Our target was a DUF4160 domain-containing protein from Alphaproteobacteria, possibly just one domain of it. Its site combined short helical stretches with loops, and greasy side chains with charged ones.

The target sequence was: MALFQVAVPQELVGDLEESFYQGPMLNAAGIRRLDEELVDRLNKMSIVIQSDEHPPPHFHVKFSGQNVSFSIADGTRLTGGLERYEHNIRRWWKDHRCTLIRVWNKTRPTDCPVGPVPVPPECPSGD

We began with a 64-residue minibinder of two helices: SKEEEKELEKKKFKIKRVYYQIKGVYQSMKKILENGGSEDSKLYQELLKAFKKLIKKFIELLAQ

A model of the two together, with the target as the first chain:
């Protein structure tokens, strides 16, 4: 099974990484708790957009030895892990979903059989 | 020396991460009050304890 990958802009990765260090969100309103162990670990986050040969594309958040995935299109979780940070990831997706979709659509590999993701109508007019 | 540069980078990293933790805790305390919550609530008091601990840790890191 072939994997097709697209890079996520580093500014977006930085936003989620900073959100993790501000603490896990308890709810969708963004109220956080302290994660005391996180500050003492030199963890680096990476995020990629990825698809196998079948839709839909998803993004992977790799952090602290865990690798979790969510749908770009609707933000649904696809794999387990990083559950304390679920609201952080979902809020980040909500804030950046238009960019993630457009990045996939513009930079998907030329040999990828998975096509563009429809851009939601609420996204600003874009390229 | 390489050892000194490596230790300085670790210190900068810790300071940056503690800064973000302080920011997160402070913003959450603020949100609780703005939404009509009480300073006497268990969640607010937990955050206040964390805030005080983080401020102390931040000052200690800066003094090293």
């Amino acid at each position: 099974m072939a994997l097709f990958q697209v890079a996520v802009p580093q500014e977006l990765v930085g936003d989620l990484e900073e959100s993790f260090y501000q603490g896990p969100m308890l709810n969708a309103a963004g109220i956080r708790r302290l994660d005391e162990e996180l500050v003492d670990r030199l963890n680096k986050m990476s995020i990629v957009i990825q698809s196998d040969e079948h839709p839909p594309p998803h993004f992977h958040v790799k952090f602290s030895g865990q690798n979790v995935s969510f749908s770009i299109a609707d933000g649904t979780r696809l794999t387990g892990g990083l559950e304390r940070y679920e609201h952080n990831i979902r809020r980040w997706w909500k804030d950046h979903r238009c960019t993630l979709i457009r990045v996939w659509n513009k930079t998907r590999p030329t040999d990828c059989p998975v096509g563009p993701v429809p851009v939601p109508p609420e996204c600003p007019s874009g390229d | 020396s390489k050892e000194e540069e490596k230790e300085l980078e670790k210190k900068k990293f810790k300071i940056k991460r503690v800064y973000y933790q302080i920011k997160g805790v402070y913003q959450s305390m603020k949100k609780i009050l703005e939404n009509g919550g009480s300073e006497d609530s268990k969640l607010y008091q937990e955050l206040l304890k964390a805030f005080k601990k983080l401020i102390k840790k931040f000052i200690e890191l800066l003094a090293q």

Every structure and outcome here was computed, and none was measured. Each trial made swaps in the template, meaning the best binder so far.

Trial 1 changed the binder's Arg17 to Lys, Leu54 to Met and Lys57 to Glu. Arg17 had rested on the target's Tyr21 and Val39, Leu54 on its Leu34, and Lys57 had paired with its Asp40. Predicted affinity went down. No reliable pose emerged, though glutamate facing aspartate may have turned attraction into repulsion.

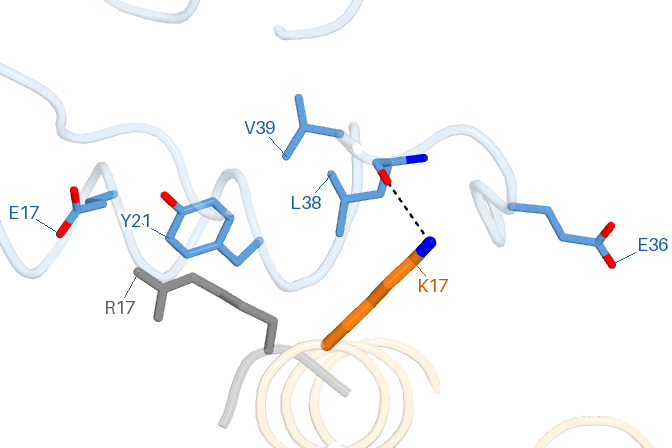
Arg17 to Lys near the target's Tyr21, Leu38 and Val39, with the old side chain gray, the new one orange and target residues blue. Dashes in these pictures mark polar contacts in a single prediction; a bond that most other predictions lack is treated as absent in the text.

Trial 2 took Lys23 to Gly and Ala50 to Gly. The lysine had leaned on the target's Gln22, while the alanine grazed its Leu34. These swaps were expected to lower affinity. Gly23 lost the contact, Gly50 still skimmed Leu34, and the binder's Val25 settled against that leucine. Flexible glycines probably loosened both helices.

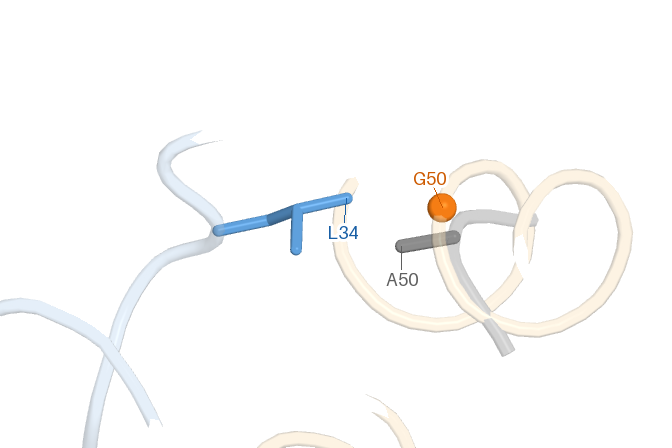
Ala50 to Gly beside the target's Leu34.

Trial 3 combined Phe13 to Met, where the ring had covered the target's Leu42, with Ala50 to Leu, at the edge of its Leu34. Once these were introduced, the binder became much weaker in the prediction. Its placement was uncertain, but methionine may have been a poor substitute for a broad, rigid ring.

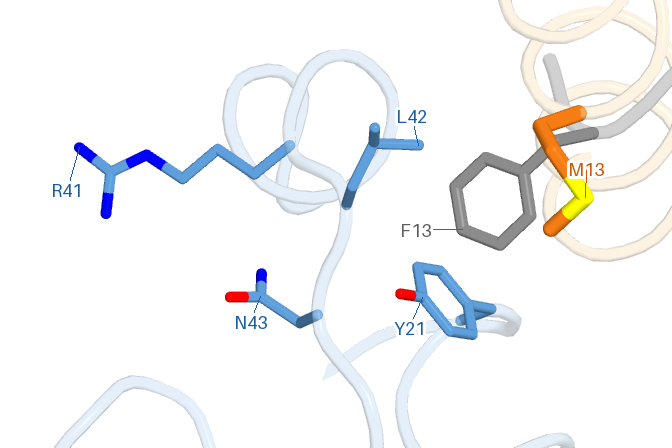
Phe13 to Met among the target's Tyr21, Arg41, Leu42 and Asn43.

In trial 4 came Leu43 to Ile and Leu47 to Met. Leu43 had met the target's Leu26, and Leu47 had brushed its Arg32 and Arg33. The effect on predicted binding, judged against the template, was a reduction. Both swaps preserved greasiness, so shape may have mattered, but there was no dependable pose to check.

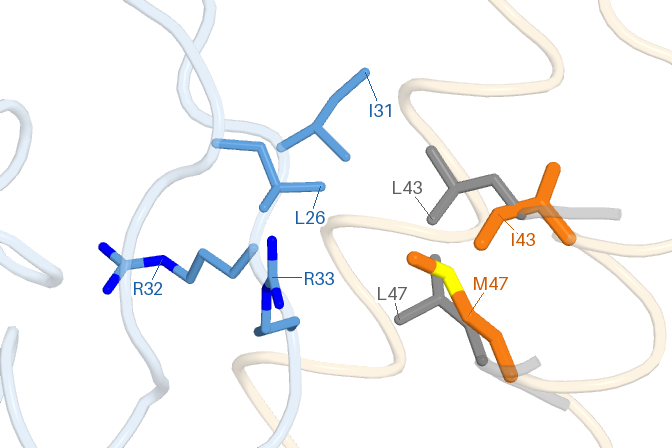
Leu47 to Met and Leu43 to Ile near the target's Leu26, Ile31, Arg32 and Arg33.

Trial 5 paired Ile32 to Val with Leu47 to Val. The binder's Ile32 had lain against the target's Ile31, and Leu47 close to its two loop arginines. Computed affinity fell sharply, and the binder found no convincing position. Shortening both side chains plausibly left too little hydrophobic bulk beside this loop.

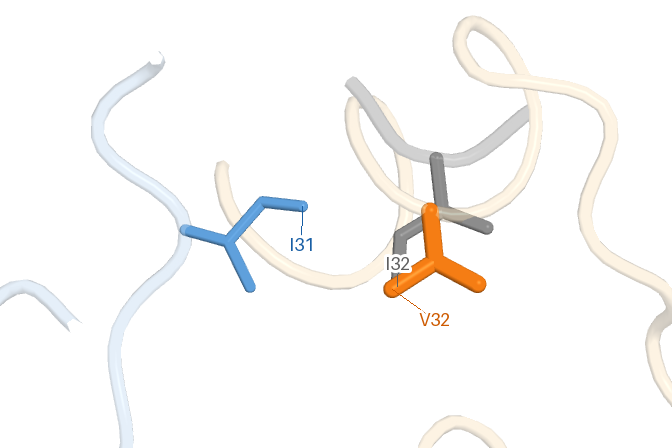
Ile32 to Val beside the target's Ile31.

Trial 6 introduced Lys23 to Arg, Glu46 to Arg and Lys53 to Arg. Lys23 had touched the target's Gln22, and the other two had formed salt bridges with its Arg33 and Glu36, respectively. The set was expected to lower affinity. Arg53 kept its bridge, but Arg23 hardly reached Gln22, Arg46 had no stable partner, and the binder's Leu43 left the target's Leu26. Repulsion between Arg46 and the target's Arg33 may have contributed.

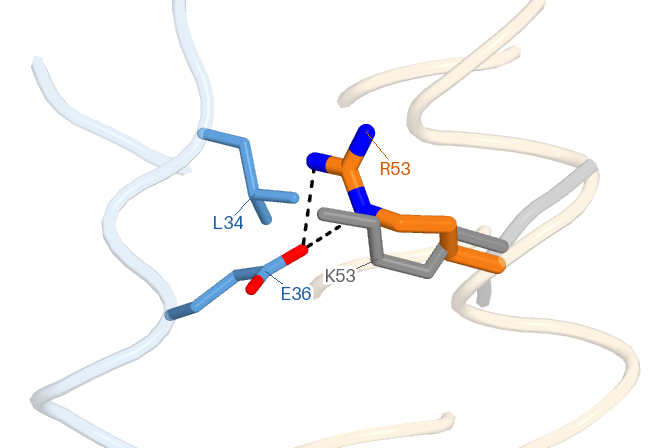
Lys53 to Arg near the target's Leu34 and Glu36.

Trial 7 made Val25 to Thr and Leu43 to Glu. The valine had only grazed the target's Gln22 and Leu34, while the leucine sat on its Leu26. With these in place, the binder was predicted to be weaker. No trustworthy pose resulted; putting a charge in a greasy spot was one possible cost.

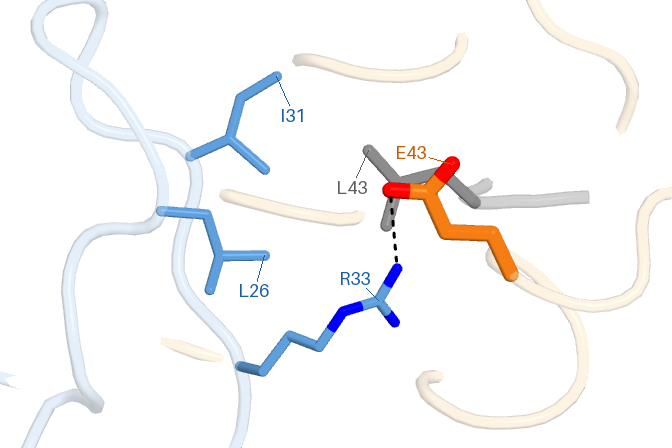
Leu43 to Glu near the target's Leu26, Ile31 and Arg33.

Trial 8 brought Val18 to Leu, Gly24 to Arg and Leu43 to Val. Val18 had skimmed the target's Val39, Gly24 its Gln22 and Arg32, and Leu43 had contacted its Leu26. The modelled effect on binding was a large reduction. The complex was poorly defined, but glycine may have been leaving clearance that a long, positive side chain could not fit into.

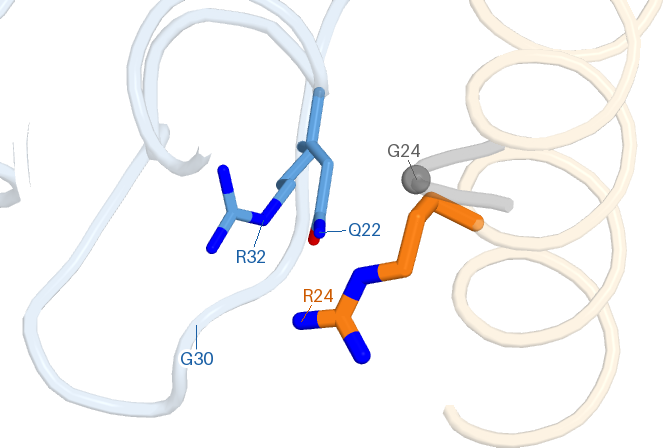
Gly24 to Arg near the target's Gln22, Gly30 and Arg32.

Trial 9 tried Val25 to His and Leu54 to Val, on residues that had touched the target's Leu34 lightly and firmly, respectively. Predicted affinity dropped, with no clear binding pose. Histidine may have crowded that leucine, or valine may have fallen short of it.

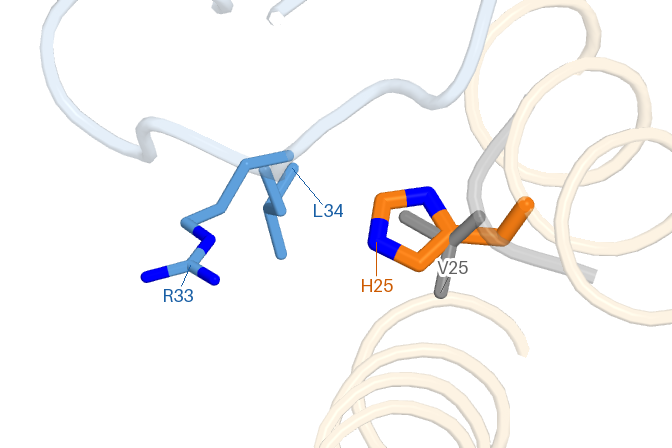
Val25 to His beside the target's Arg33 and Leu34.

Trial 10 changed Gln21 to Asn, Ser28 to Asp and Glu46 to Lys. Gln21 had contacted the target's Leu34 and Val39 and hydrogen-bonded to its Asp35 backbone. Ser28 had met the target's Ile31 and bonded to its Arg32 backbone, while Glu46 paired with its Arg33. These swaps were expected to lower affinity greatly. No credible pose remained, perhaps because asparagine lacked reach and aspartate could not donate a hydrogen bond as serine can.

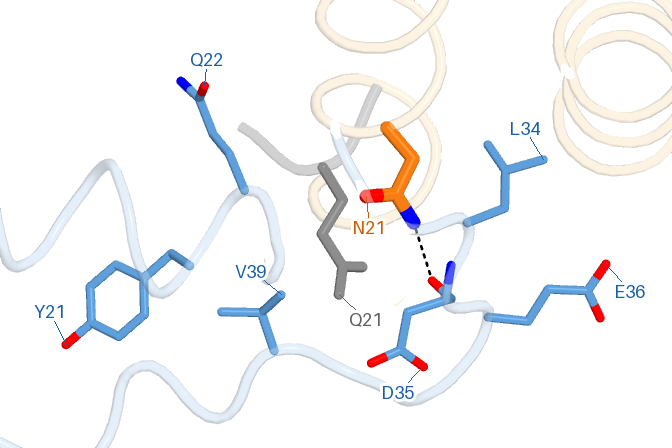
Gln21 to Asn among the target's Tyr21, Gln22, Leu34, Asp35 and Val39.

Trial 11 explored Gln21 to His and Glu46 to Met, revisiting the bond to the target's Asp35 backbone and the bridge to its Arg33. The binder became neither tighter nor weaker in the prediction. His21 kept the Asp35 bond, added bonds to the backbone of the target's Tyr21 and Gln22, and lay against its Gln22 and Leu34. Met46 found no lasting partner, while the binder's Lys10 reached the target's Leu42. The salt bridge seemed dispensable, or its loss was offset.

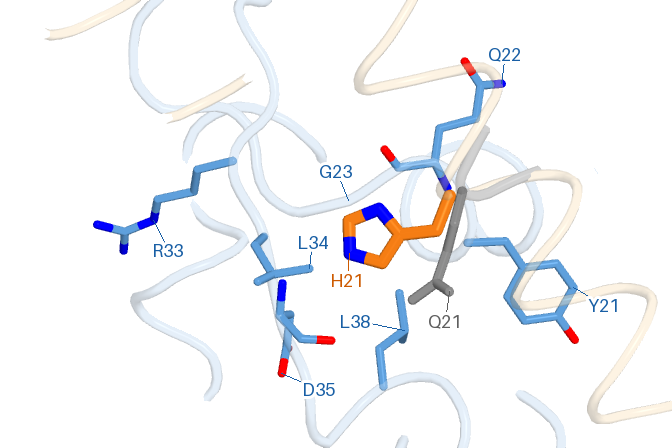
Gln21 to His among the target's Tyr21, Gln22, Leu34 and Asp35.

Trial 12 returned to two neighbours of the target's Leu34, with Val25 to Ile and Leu54 to Gly. Against the template, predicted binding was reduced. The pose was unresolved, but glycine would remove the leucine's packing surface and could weaken the second helix.

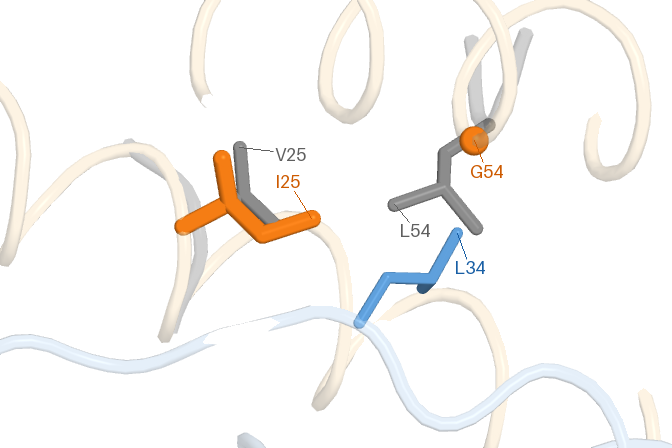
Val25 to Ile and Leu54 to Gly around the target's Leu34.

Trial 13 made Lys31 to Ile and Leu47 to Phe. Lys31 had bonded to the backbone of the target's Ala29 and touched its Ile31; Leu47 had brushed its Arg32 and Arg33. Predicted affinity went up, and both swaps entered the template. The binder's new Ile31 lay along the target's Ala29, Gly30 and Ile31, while Phe47 covered the target's Ile31 and Leu34. The binder's Gln21 shifted from the target's Leu34 to Leu38, and its Leu43 and Glu46 lost their partners. Better burial of the loop's greasy surface probably outweighed those losses.

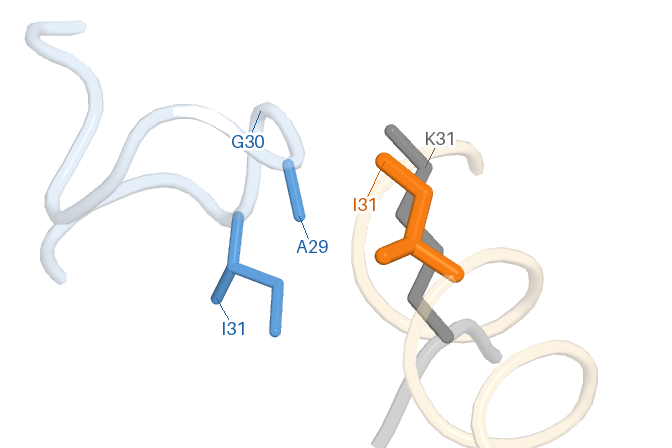
Lys31 to Ile beside the target's Ala29, Gly30 and Ile31.

Trial 14 applied Lys23 to Arg and Ile32 to Pro, at residues resting on the target's Gln22 and Ile31, respectively. The pair was expected to lower affinity severely. No firm pose survived. Proline lacks the backbone hydrogen a helix needs, so it may have distorted the first helix beside the target's loop.

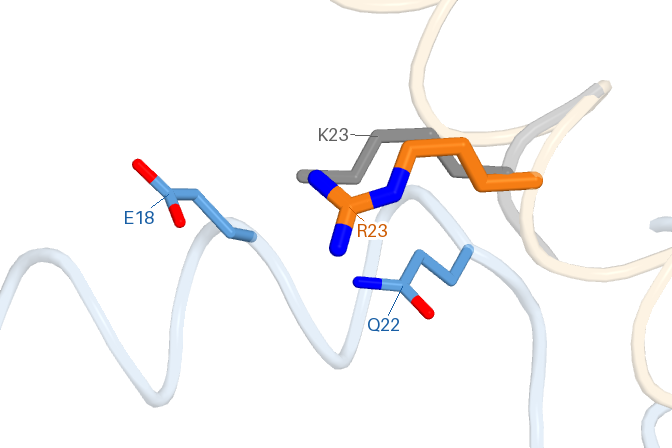
Lys23 to Arg near the target's Glu18 and Gln22.

Trial 15 combined Phe13 to Gln, Lys23 to Arg and Phe47 to Met. In this template Phe13 spanned the target's Asp40, Arg41 and Leu42, Lys23 met its Gln22, and Phe47 its Ile31 and Leu34. So altered, the binder was modelled as weaker. Gln13 and Arg23 held no steady contacts, Met47 merely skimmed the target's Arg32, and the binder's Gln21 left the target's Leu38. New links from the binder's Lys14 and Arg17 to the target's Asp40 and Tyr21 apparently could not make up for the lost packing.

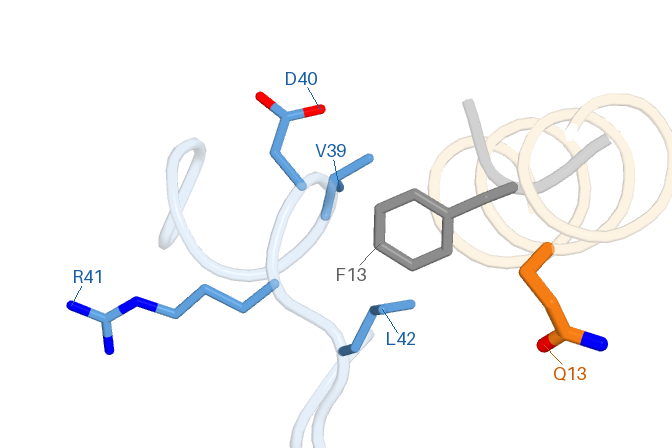
Phe13 to Gln near the target's Val39, Asp40, Arg41 and Leu42.

Trial 16 introduced Arg17 to Ser, Ile32 to Ala and Phe47 to Ile. Arg17 now only grazed the target's Val39 and Asp40, while the other two both pressed on its Ile31, with Phe47 also on its Leu34. The effect on computed binding was a steep reduction. Ser17 met the target's Val39, and the binder's Gln21 traded Leu38 for its original target partners. But Ala32 scarcely reached the target's Ile31, and Ile47 kept that contact while losing Leu34. Thinner cover over the loop was the likely cost.

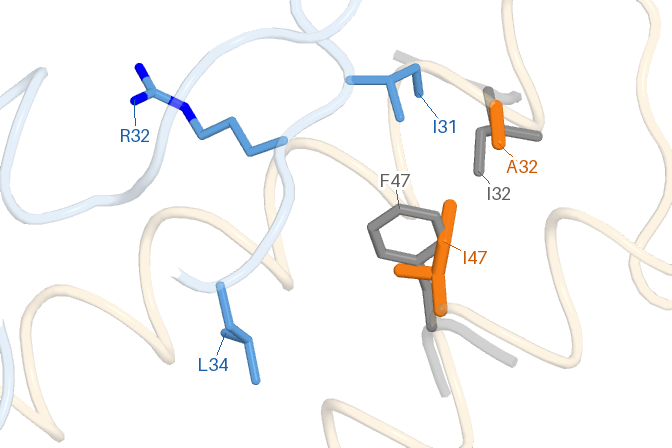
Phe47 to Ile and Ile32 to Ala near the target's Ile31, Arg32 and Leu34.

Trial 17 tested Ala50 to Arg, at the fringe of the target's Leu34, and Phe58 to Tyr, which started with no regular target contact. Predicted affinity stayed about level, so the template was unchanged. Arg50 lay against Leu34, presumably through its hydrocarbon stem, and Tyr58 stayed out of the interface. The added contact brought no evident gain.

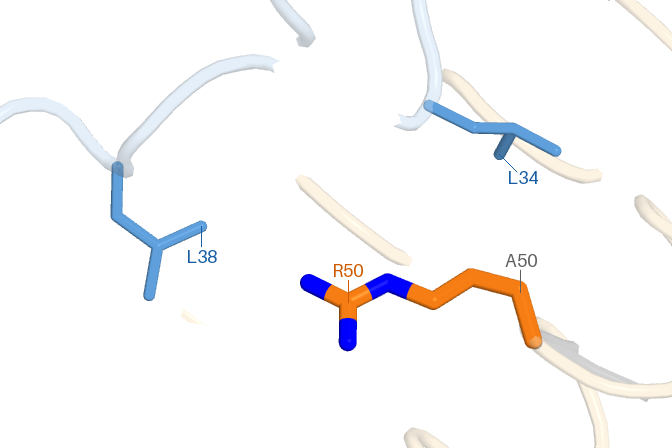
Ala50 to Arg near the target's Leu34 and Leu38.

Trial 18 made Arg17 to Val, Asn35 to Gln and Lys42 to Pro. Arg17 had brushed the target's Val39 and Asp40, Asn35 its Ala29, and Lys42 nothing consistently. These swaps were expected to raise affinity, and all were carried forward. Val17 nestled against the target's Tyr21 and Val39, Gln35 skimmed its Ala29 and Ile31, and Pro42 stayed clear. The binder's Phe13 moved from the target's Asp40 to Tyr21, Lys14 reached Val39, and Gln21 went from Leu38 back to Leu34, while the binder's Ile32 lost its contact. Compact valine may have let the helix sit closer, and proline may have suited the start of the second helix.

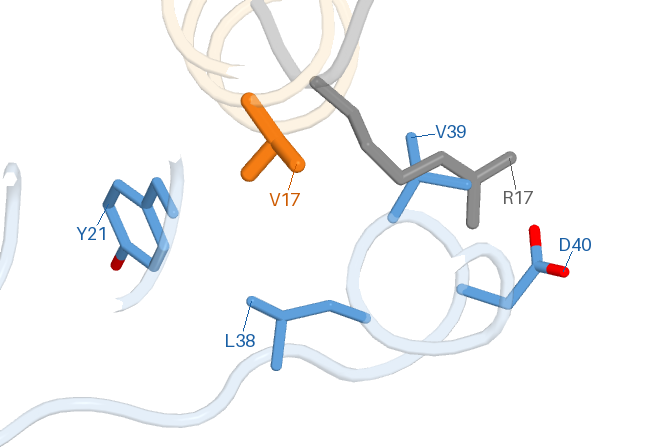
Arg17 to Val among the target's Tyr21, Leu38, Val39 and Asp40.

Trial 19 paired Val25 to Thr with Ala50 to Arg. Val25 lightly touched the target's Leu34, and Ala50 by now had no stable contact. Once these were introduced, the binder became tighter in the prediction, and both were kept. Thr25 still only grazed Leu34, whereas Arg50 lay on it and hydrogen-bonded to the backbone of the target's Arg32. That bond, absent in trial 17, might explain the gain, though the template and accompanying swap also differed.

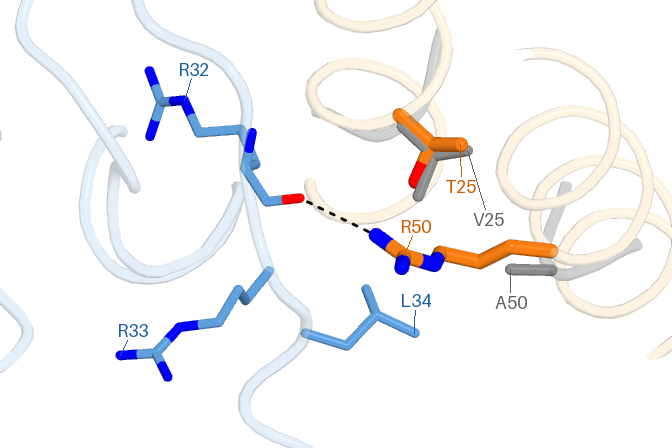
Ala50 to Arg and Val25 to Thr near the target's Arg32, Arg33 and Leu34.

That design was the best overall, with a confidently modelled interface and predicted binding far better than at the start. It carried Val17, Thr25, Ile31, Gln35, Pro42, Phe47 and Arg50.

Its sequence was: SKEEEKELEKKKFKIKVVYYQIKGTYQSMKIILEQGGSEDSPLYQEFLKRFKKLIKKFIELLAQ

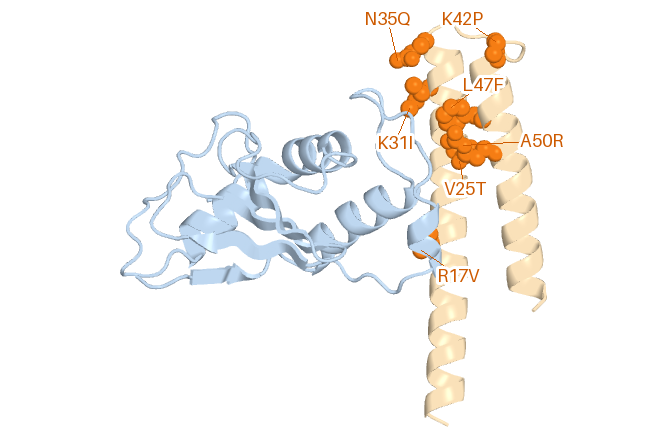
The whole final complex, with the target pale blue, the binder pale orange and side chains that differ from the start as orange spheres.

So what did this target want? The predictions favored hydrophobic cover over two patches. On the target's Tyr21, Val39 and Leu42, that meant an aromatic ring at binder position 13 and a compact, greasy residue at 17. Along the target's loop from Ala29 to Leu34, it meant isoleucine at 31, phenylalanine at 47 and leucine at 54.

They also favored a few well-placed polar groups: the binder's Ser28 and Arg50 bonding to the target's Arg32 backbone, and its Tyr20 bonding to the target's Glu18 while resting on Tyr21 and Gln22. Binder position 21 suited glutamine and seemed to tolerate histidine, and position 23 did best as lysine. None of the starting salt bridges featured in the final interface.

The predictions argued against glycine or proline in mid-helix, bulk at binder position 24, and smaller side chains at 13, 32, 47 or 54. Every trial replacing the binder's Leu43 or Ile32 also lost ground, although neither packed against the target in the end. Because swaps always came in groups, each of these preferences remained an inference.